A glutamate sits among the nonpolar side chains of one helix in a TusA family sulfurtransferase from Micrococcales, with a methionine, an isoleucine and a tryptophan as neighbours. This mixed surface is the target for a helical minibinder of 63 residues.

Target sequence: MSAETPAGTEPSATGERVLLDNRRIPCAVGLIKAARTIADLESGTVLEIWSRDRFAPMEIPIWAERDGHLATALGRRGRWPTGYYVFEVVKDALPG

Starting binder: EEEEEEEEREERIRMLRELIRYRERFAEILREHEGDEDNAEAYRELQAFLRLLKRMLRKMQRQ

A model of the two together, with the target as the first chain:
Amino acid sequence: MSAETPAGTEPSATGERVLLDNRRIPCAVGLIKAARTIADLESGTVLEIWSRDRFAPMEIPIWAERDGHLATALGRRGRWPTGYYVFEVVKDALPG
Amino acid sequence: EEEEEEEEREERIRMLRELIRYRERFAEILREHEGDEDNAEAYRELQAFLRLLKRMLRKMQRQ
């Protein structure tokens, strides 16, 4: 039986994945929230970040590398009126 | 090949300059309200990140 529970508990609650929705805030504020969020996570947890800030593709990888996390840019999600960038930041996963 | 790498590098430099300007404007706003302890901490974090961005820019520009 390999069914995931889609309701009652968010999928990220059963795995090592947490969502941070930063679509409505500038990246500078969003990074402060990301740092606070990831500080409470176990090493290896994936922090998924959503952002509409045009600088997110540059800022998030730089921030993650500074703190030893591995960031992967997944590109844009959604269509032209409501599209946003998606990133996966794995806590403490940067080699070294 | 080399032309594509150079164009990508130049574009990254351009974006990094714009990001630095964006962050500097945000820092000016925070400085005007630094009497608030939360803003003072945020200002310090912003300046540290800004120094990092500027170091990266210097490395990328080659002069």

However plausible they seem, the structures and binding effects described here are computed, not measured.

The glutamate is target E59, and its helix also carries M58, I62, W63 and R66. Beside it lie a target loop bearing D53, R54 and F55, and another helix bearing C27, A28, V29, L31, I32 and R36. On the binder's first helix, L19 rests against target F55, M58 and E59, while R23 forms a salt bridge with that glutamate. On its second helix, F49 meets target L31, E59, I62 and W63. Each trial mutates the binder and compares the result with the reference, the best design so far, which at first is the starting binder.

Trial 1 makes D38→E and A42→S, and predicted affinity is far lower. Both lie on the second helix, where D38 has no lasting contact with the target and A42 only grazes target I32. The variant cannot be placed reliably on the target, and such slender contacts do not explain why.

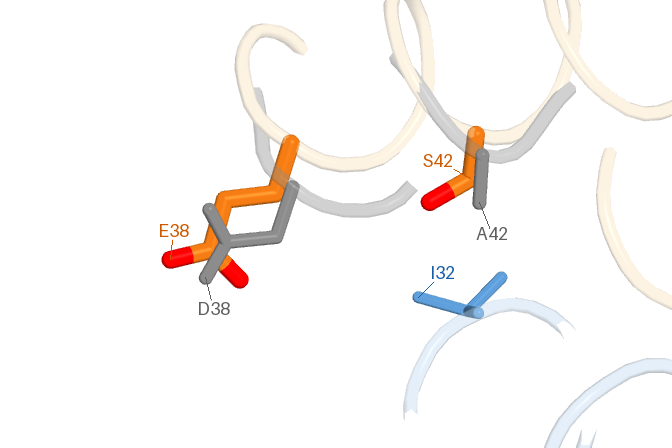
A42→S and D38→E overlaid on the reference pose near target I32, with old side chains in gray, new ones in orange and target residues in blue. Each close-up shows one of several predicted models, with close polar atoms joined by dashes; the text follows the consensus of the predictions, so the two can differ.

Trial 2 pairs D38→E with F49→W and scores far below the reference. Tryptophan keeps the aromatic character of position 49 but needs more room among target L31, E59, I62 and W63. No dependable pose emerges, so how the larger ring sits in this variant is unknown.

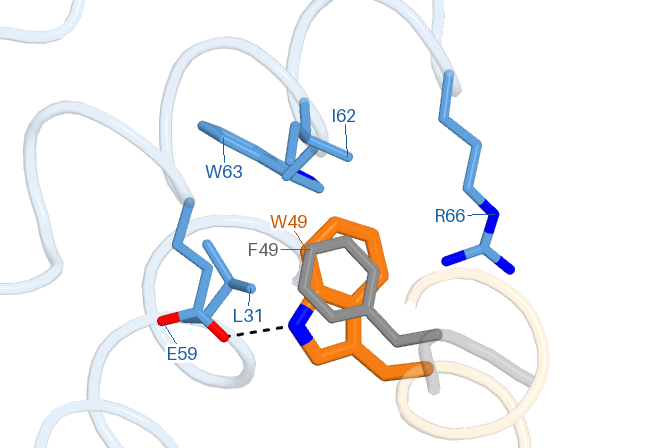
F49→W among target L31, E59, I62, W63 and R66.

In trial 3, R12→E and L19→F are predicted to be strongly deleterious. On the first helix, R12 merely brushes target M58, whereas L19 fits against target F55, M58 and E59. A rigid ring may be too bulky for that space, although the binding geometry is unresolved and the charge reversal could contribute.

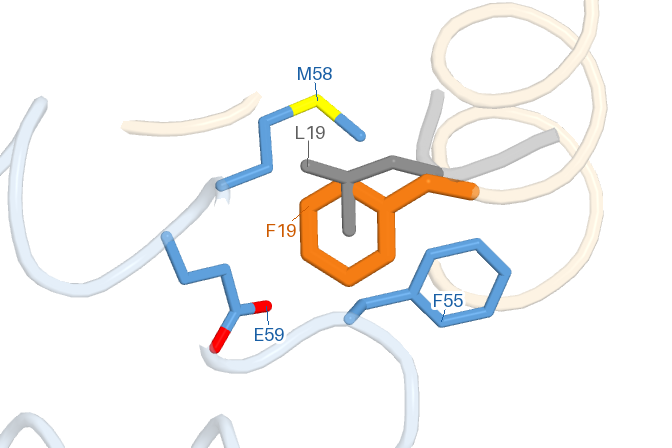
L19→F beside target F55, M58 and E59.

Trial 4 combines L19→F with F49→E, and the modelled interface deteriorates sharply. Each binder helix has a central packing residue altered, and no convincing complex is found. A carboxylate at position 49 would probably pay twice, by shedding water among nonpolar side chains and by approaching the negative charge of target E59.

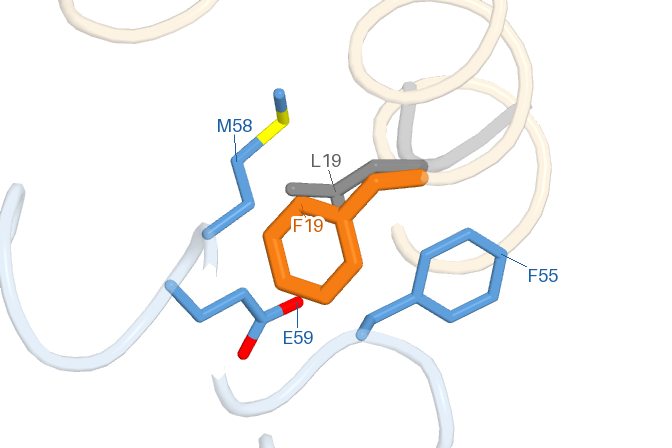
L19→F superimposed on the reference pose, with target F55, M58 and E59.

With R23→V and M56→Y in trial 5, predicted affinity decreases. The short valine gives up both the salt bridge to target E59 and the packing against target A28. On the second helix, Y56 keeps the methionine's contact with target I62 and adds a hydrogen bond to target E65. Other contacts shift, including a new salt bridge from binder E45 to target R36, but the gains apparently fail to cover the losses.

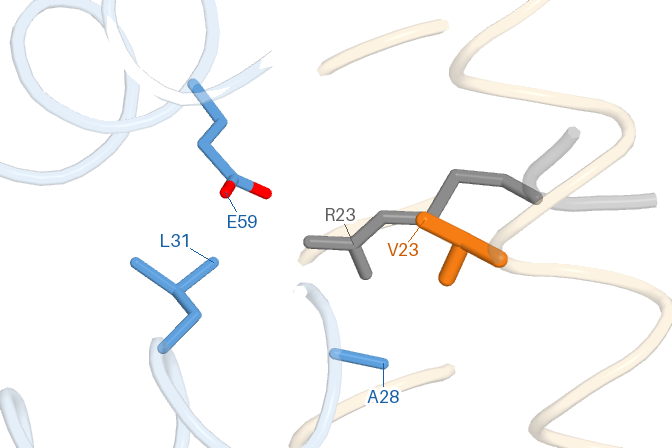
R23→V near target A28, L31 and E59.

Trial 6 introduces M15→R and Y22→D, and the modelled interface improves. Both first-helix positions keep their packing, R15 against target M58 and D22 against target F55. The tyrosine's hydrogen bond to target D53 disappears, and binder R23 now forms salt bridges with both D53 and E59 of the target. Removing the ring may give the arginine access to a second carboxylate, though neither mutation is tested alone. This variant becomes the reference.

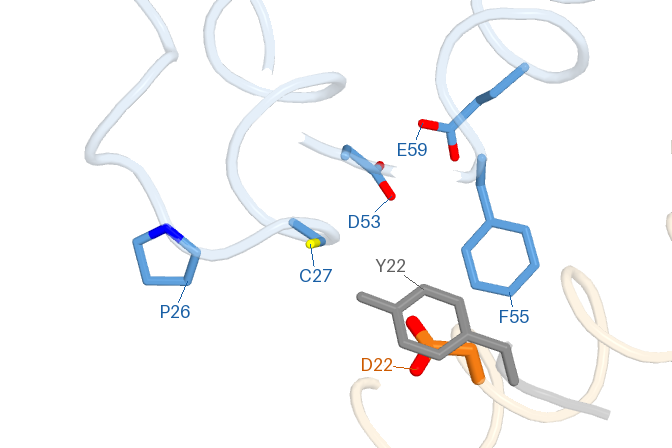
Y22→D with target P26, C27, D53, F55 and E59.

Trial 7, with R12→N and L16→F, scores below the new reference. N12 loses a marginal contact with target M58, while F16, a turn along the first helix, keeps the leucine's contact with that methionine and also reaches target I62. The contacts do not explain the decline, which shows that added packing need not raise predicted affinity.

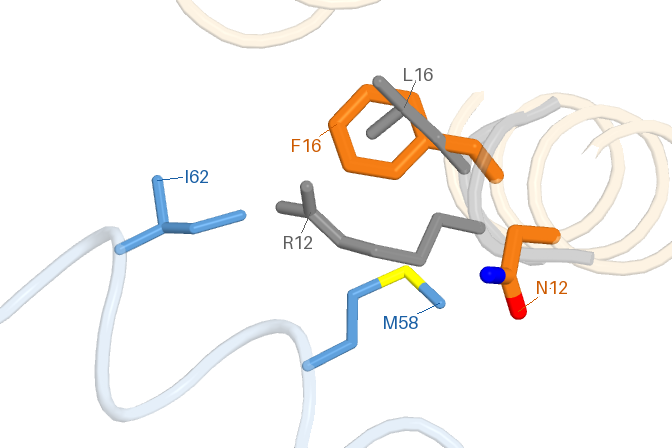
L16→F and R12→N near target M58 and I62.

In trial 8, R23→Y and A42→E lower predicted affinity greatly. Tyrosine cannot replace the positive charge that pairs with target D53 and E59, which seems the likelier cause, since A42 only skims target I32 and R36. Without a trustworthy pose, this remains an inference.

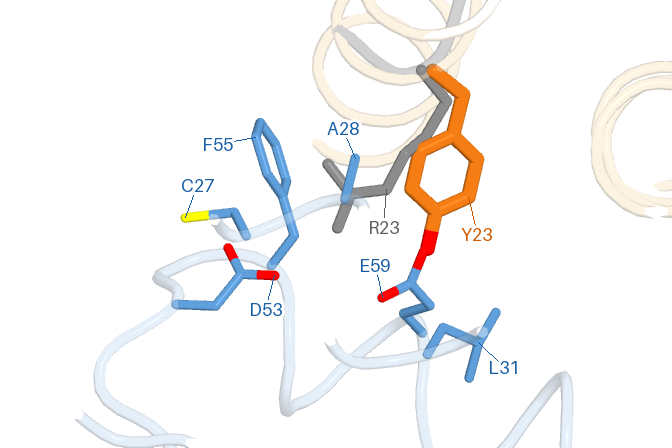
R23→Y overlaid on the reference pose, with target C27, A28, L31, D53, F55 and E59.

Trial 9 makes A42→K and F49→S, a pair predicted to be highly deleterious. Serine is too small to cover the surface that F49 occupies on target L31, E59, I62 and W63, and lysine would bring a positive charge toward target R36. Either could explain why the variant finds no well-defined position.

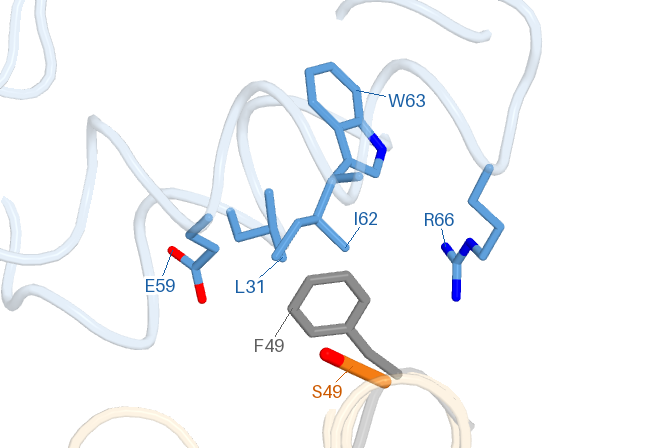
F49→S superimposed on the reference pose, with target L31, E59, I62, W63 and R66.

Trial 10 applies D38→E and F49→W to the current reference, and predicted affinity increases. W49 retains all the phenylalanine's partners and adds a hydrogen bond to target E59, which the NH of an indole ring makes possible. E38 still has no stable contact, so the tryptophan is the more plausible contributor. Binder F26 also gains packing against target P26, and binder E45 against target I32.

Both mutations are carried forward. The same pair scores far below the reference in trial 2, and the backgrounds differ only at binder positions 15 and 22. A mutation's predicted effect can therefore depend heavily on the rest of the sequence.

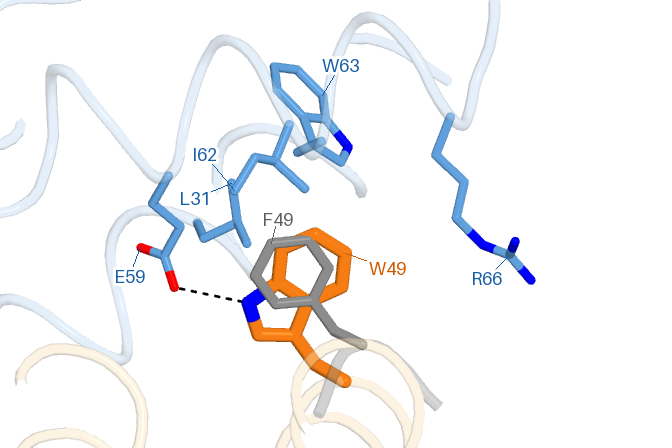
F49→W beside target L31, E59, I62, W63 and R66.

Trial 11 brings R15→V and L19→I, and the modelled interface deteriorates severely. R15 and L19 both lie against target M58 in the reference, but the variant has no reliable bound arrangement. Valine and isoleucine branch close to the backbone, which changes their packing shape and suits a helix less well, so even an isomer of leucine may be a poor substitute.

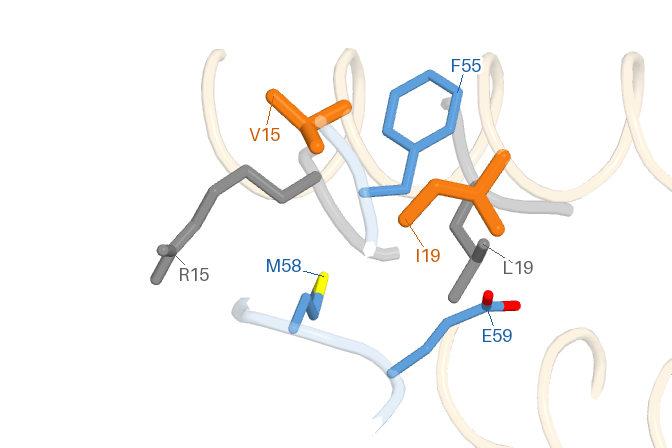
L19→I and R15→V with target F55, M58 and E59.

For D22→A and R23→E in trial 12, predicted affinity is much lower. A22 still touches target F55. E23 still touches target A28, but the salt bridges to target D53 and E59 are gone and a negative charge now lies close to the latter. Binder W49 also loses its hydrogen bond to that glutamate. Exchanging attraction for repulsion is the simplest reading.

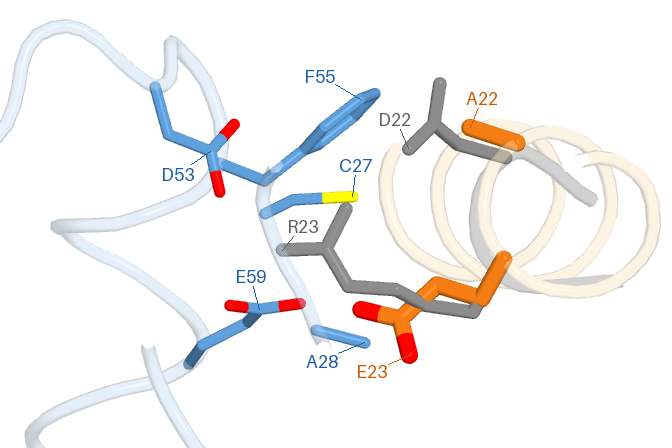
R23→E and D22→A near target C27, A28, D53, F55 and E59.

Trial 13 tests F26→E with L53→Q and scores far below the reference. F26, on the first helix, covers target P26, A28 and V29, while L53, on the second, lightly touches target I62. Polar side chains are plausibly a poor match for these nonpolar partners, though the variant's placement is too uncertain to tell.

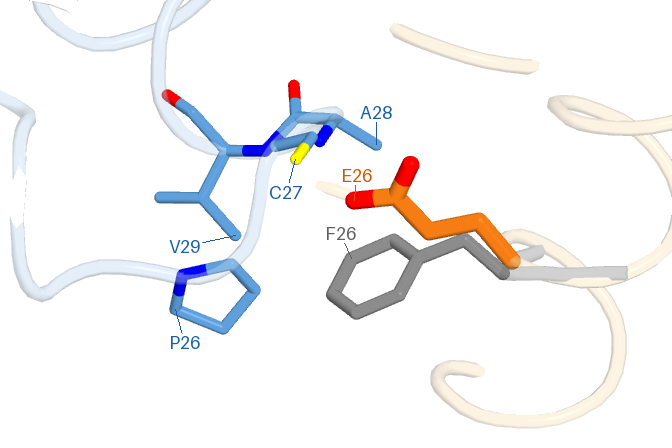
F26→E overlaid on the reference pose, with target P26, C27, A28 and V29.

In trial 14, R23→H and A42→G cause a large decrease in predicted affinity. Histidine stays against target C27 and A28 and forms a hydrogen bond to target E59, but it is shorter than arginine and mostly uncharged, and the salt bridges vanish. G42 keeps the alanine's faint contacts yet may loosen the second helix, where neighbouring E41 loses a salt bridge to target R36.

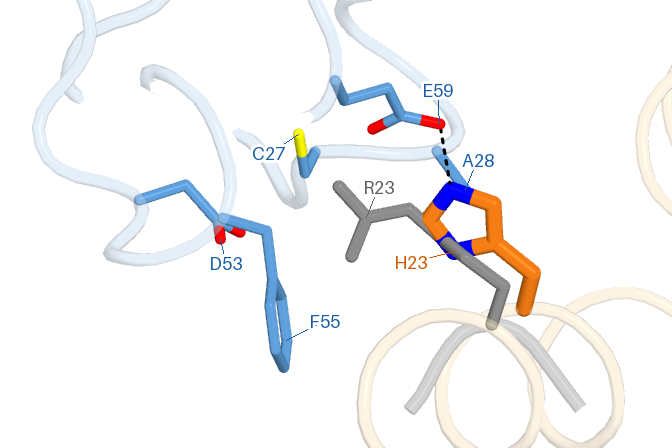
R23→H among target C27, A28, D53, F55 and E59.

Trial 15 makes G35→E and M56→R, which together are predicted to be neutral. Position 35, in the loop between the binder's helices, makes no persistent target contact with either residue. R56 lies against target I62 as methionine does, presumably through the nonpolar part of its side chain. The reference is unchanged.

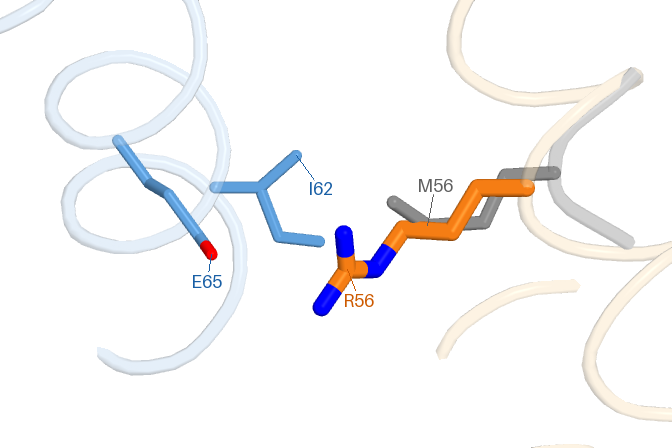
M56→R near target I62 and E65.

Trial 16 combines A42→S with M56→H and is predicted to be beneficial. Serine turns a glancing contact into a hydrogen bond with target R36, and binder E38 takes over from E41 as a salt-bridge partner of that arginine. H56 maintains the packing against target I62. The new polar contacts may account for the gain, but the histidine's share cannot be separated. Both mutations are kept, so the reference now contains E38 and S42, the pair predicted to be so unfavorable in trial 1.

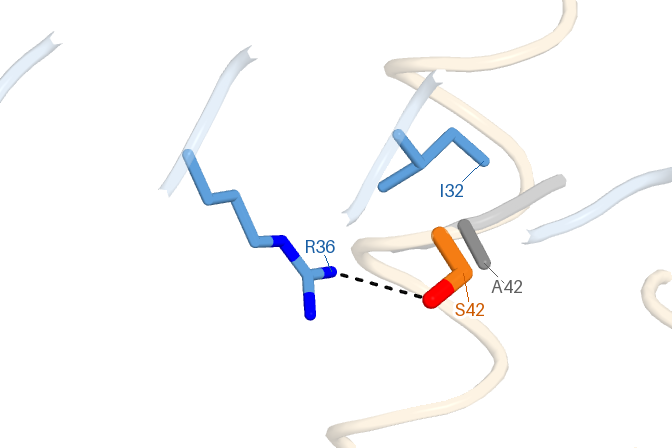
A42→S beside target I32 and R36.

With F26→G and E41→R in trial 17, predicted affinity is higher. Glycine gives up the ring's packing on target P26, A28 and V29, keeping just a trace of contact with the alanine, while binder L30 now reaches target V29. On the second helix, R41 lies against target R36 despite their like charges. Arginines can stack, and L30 may partly replace the ring, but the contacts explain this result poorly. The variant becomes the reference.

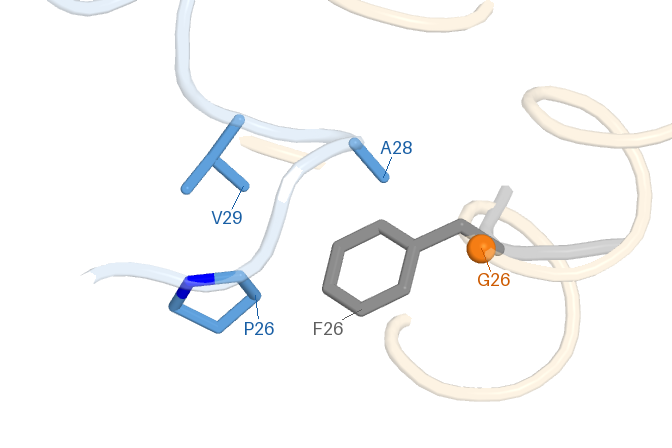
F26→G near target P26, A28 and V29.

Trial 18 introduces L19→K and L53→F, and predicted affinity falls steeply. Lysine would put a charge where leucine meets target F55 and M58, a cost that nearby target E59 may not offset. Phenylalanine would add bulk against target I62. No credible pose is available to distinguish these explanations.

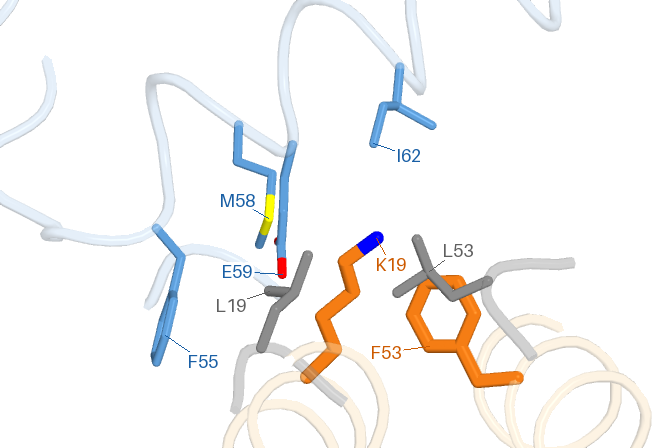
L19→K and L53→F with target F55, M58, E59 and I62.

Trial 19, with L19→Y and E38→R, scores far below the reference. Y19 keeps the leucine's partners and forms a hydrogen bond to target E59, but binder W49 loses its own bond to that residue. Binder L16 leaves target M58, and binder R15 loses a hydrogen bond to the backbone of target R54, suggesting that the larger ring displaces its neighbours. R38 also forfeits the salt bridge to target R36, so either mutation may be responsible.

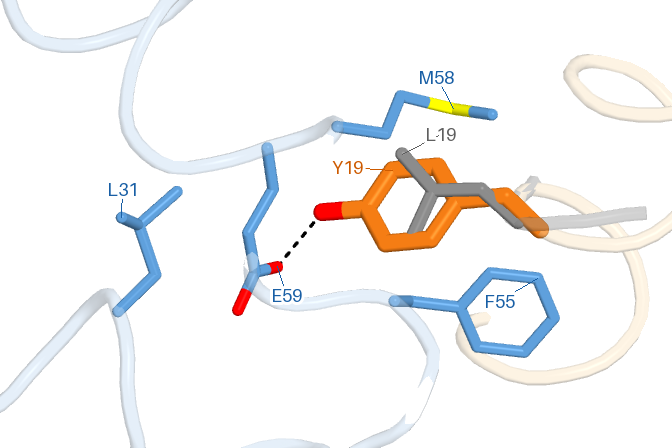
L19→Y among target L31, F55, M58 and E59.

The best design overall is the variant from trial 17, whose predicted affinity is far higher than that of the starting binder and whose interface is modelled with confidence. It carries M15→R, Y22→D, F26→G, D38→E, E41→R, A42→S, F49→W and M56→H.

Final binder: EEEEEEEEREERIRRLRELIRDRERGAEILREHEGDEENARSYRELQAWLRLLKRHLRKMQRQ

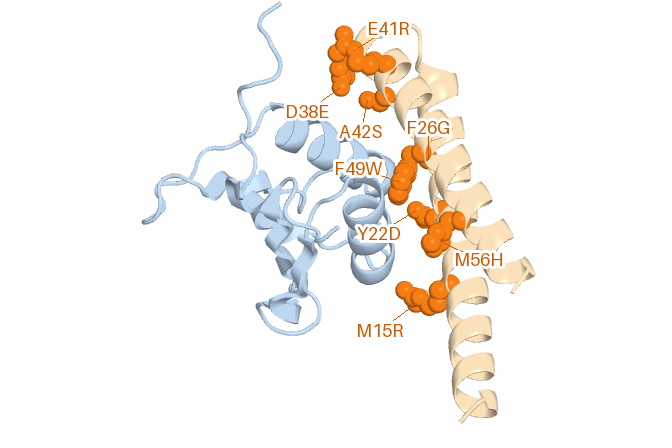
The final complex, with the target in pale blue, the binder in pale orange and side chains that differ from the start as orange spheres.

The predictions favor a binder that gives target E59 polar partners while covering the nonpolar surface around it. On the first helix, this means arginine at position 23, bridging target D53 and E59, and leucine at position 19, fitted against target F55 and M58. Leucine at 16 and the pairing of arginine at 15 with aspartate at 22 complete that face. With these in place, the second helix favors tryptophan at 49, which packs among target L31, I62 and W63 and donates a hydrogen bond to target E59. Toward the edge, binder E38, S42 and E45 supply acidic and hydroxyl partners for target R36, and leucines at 30, 46 and 53 cover target V29, I32 and I62. Binder position 56 appears tolerant of methionine, arginine or histidine, and position 26 need not be aromatic.

The predictions argue against replacing binder R23, against an aromatic, charged or beta-branched residue at 19, and against a small polar or acidic residue at 49. Because the mutations come in pairs, these preferences are firmest where several variants agree, and each is best checked again whenever the surrounding sequence changes.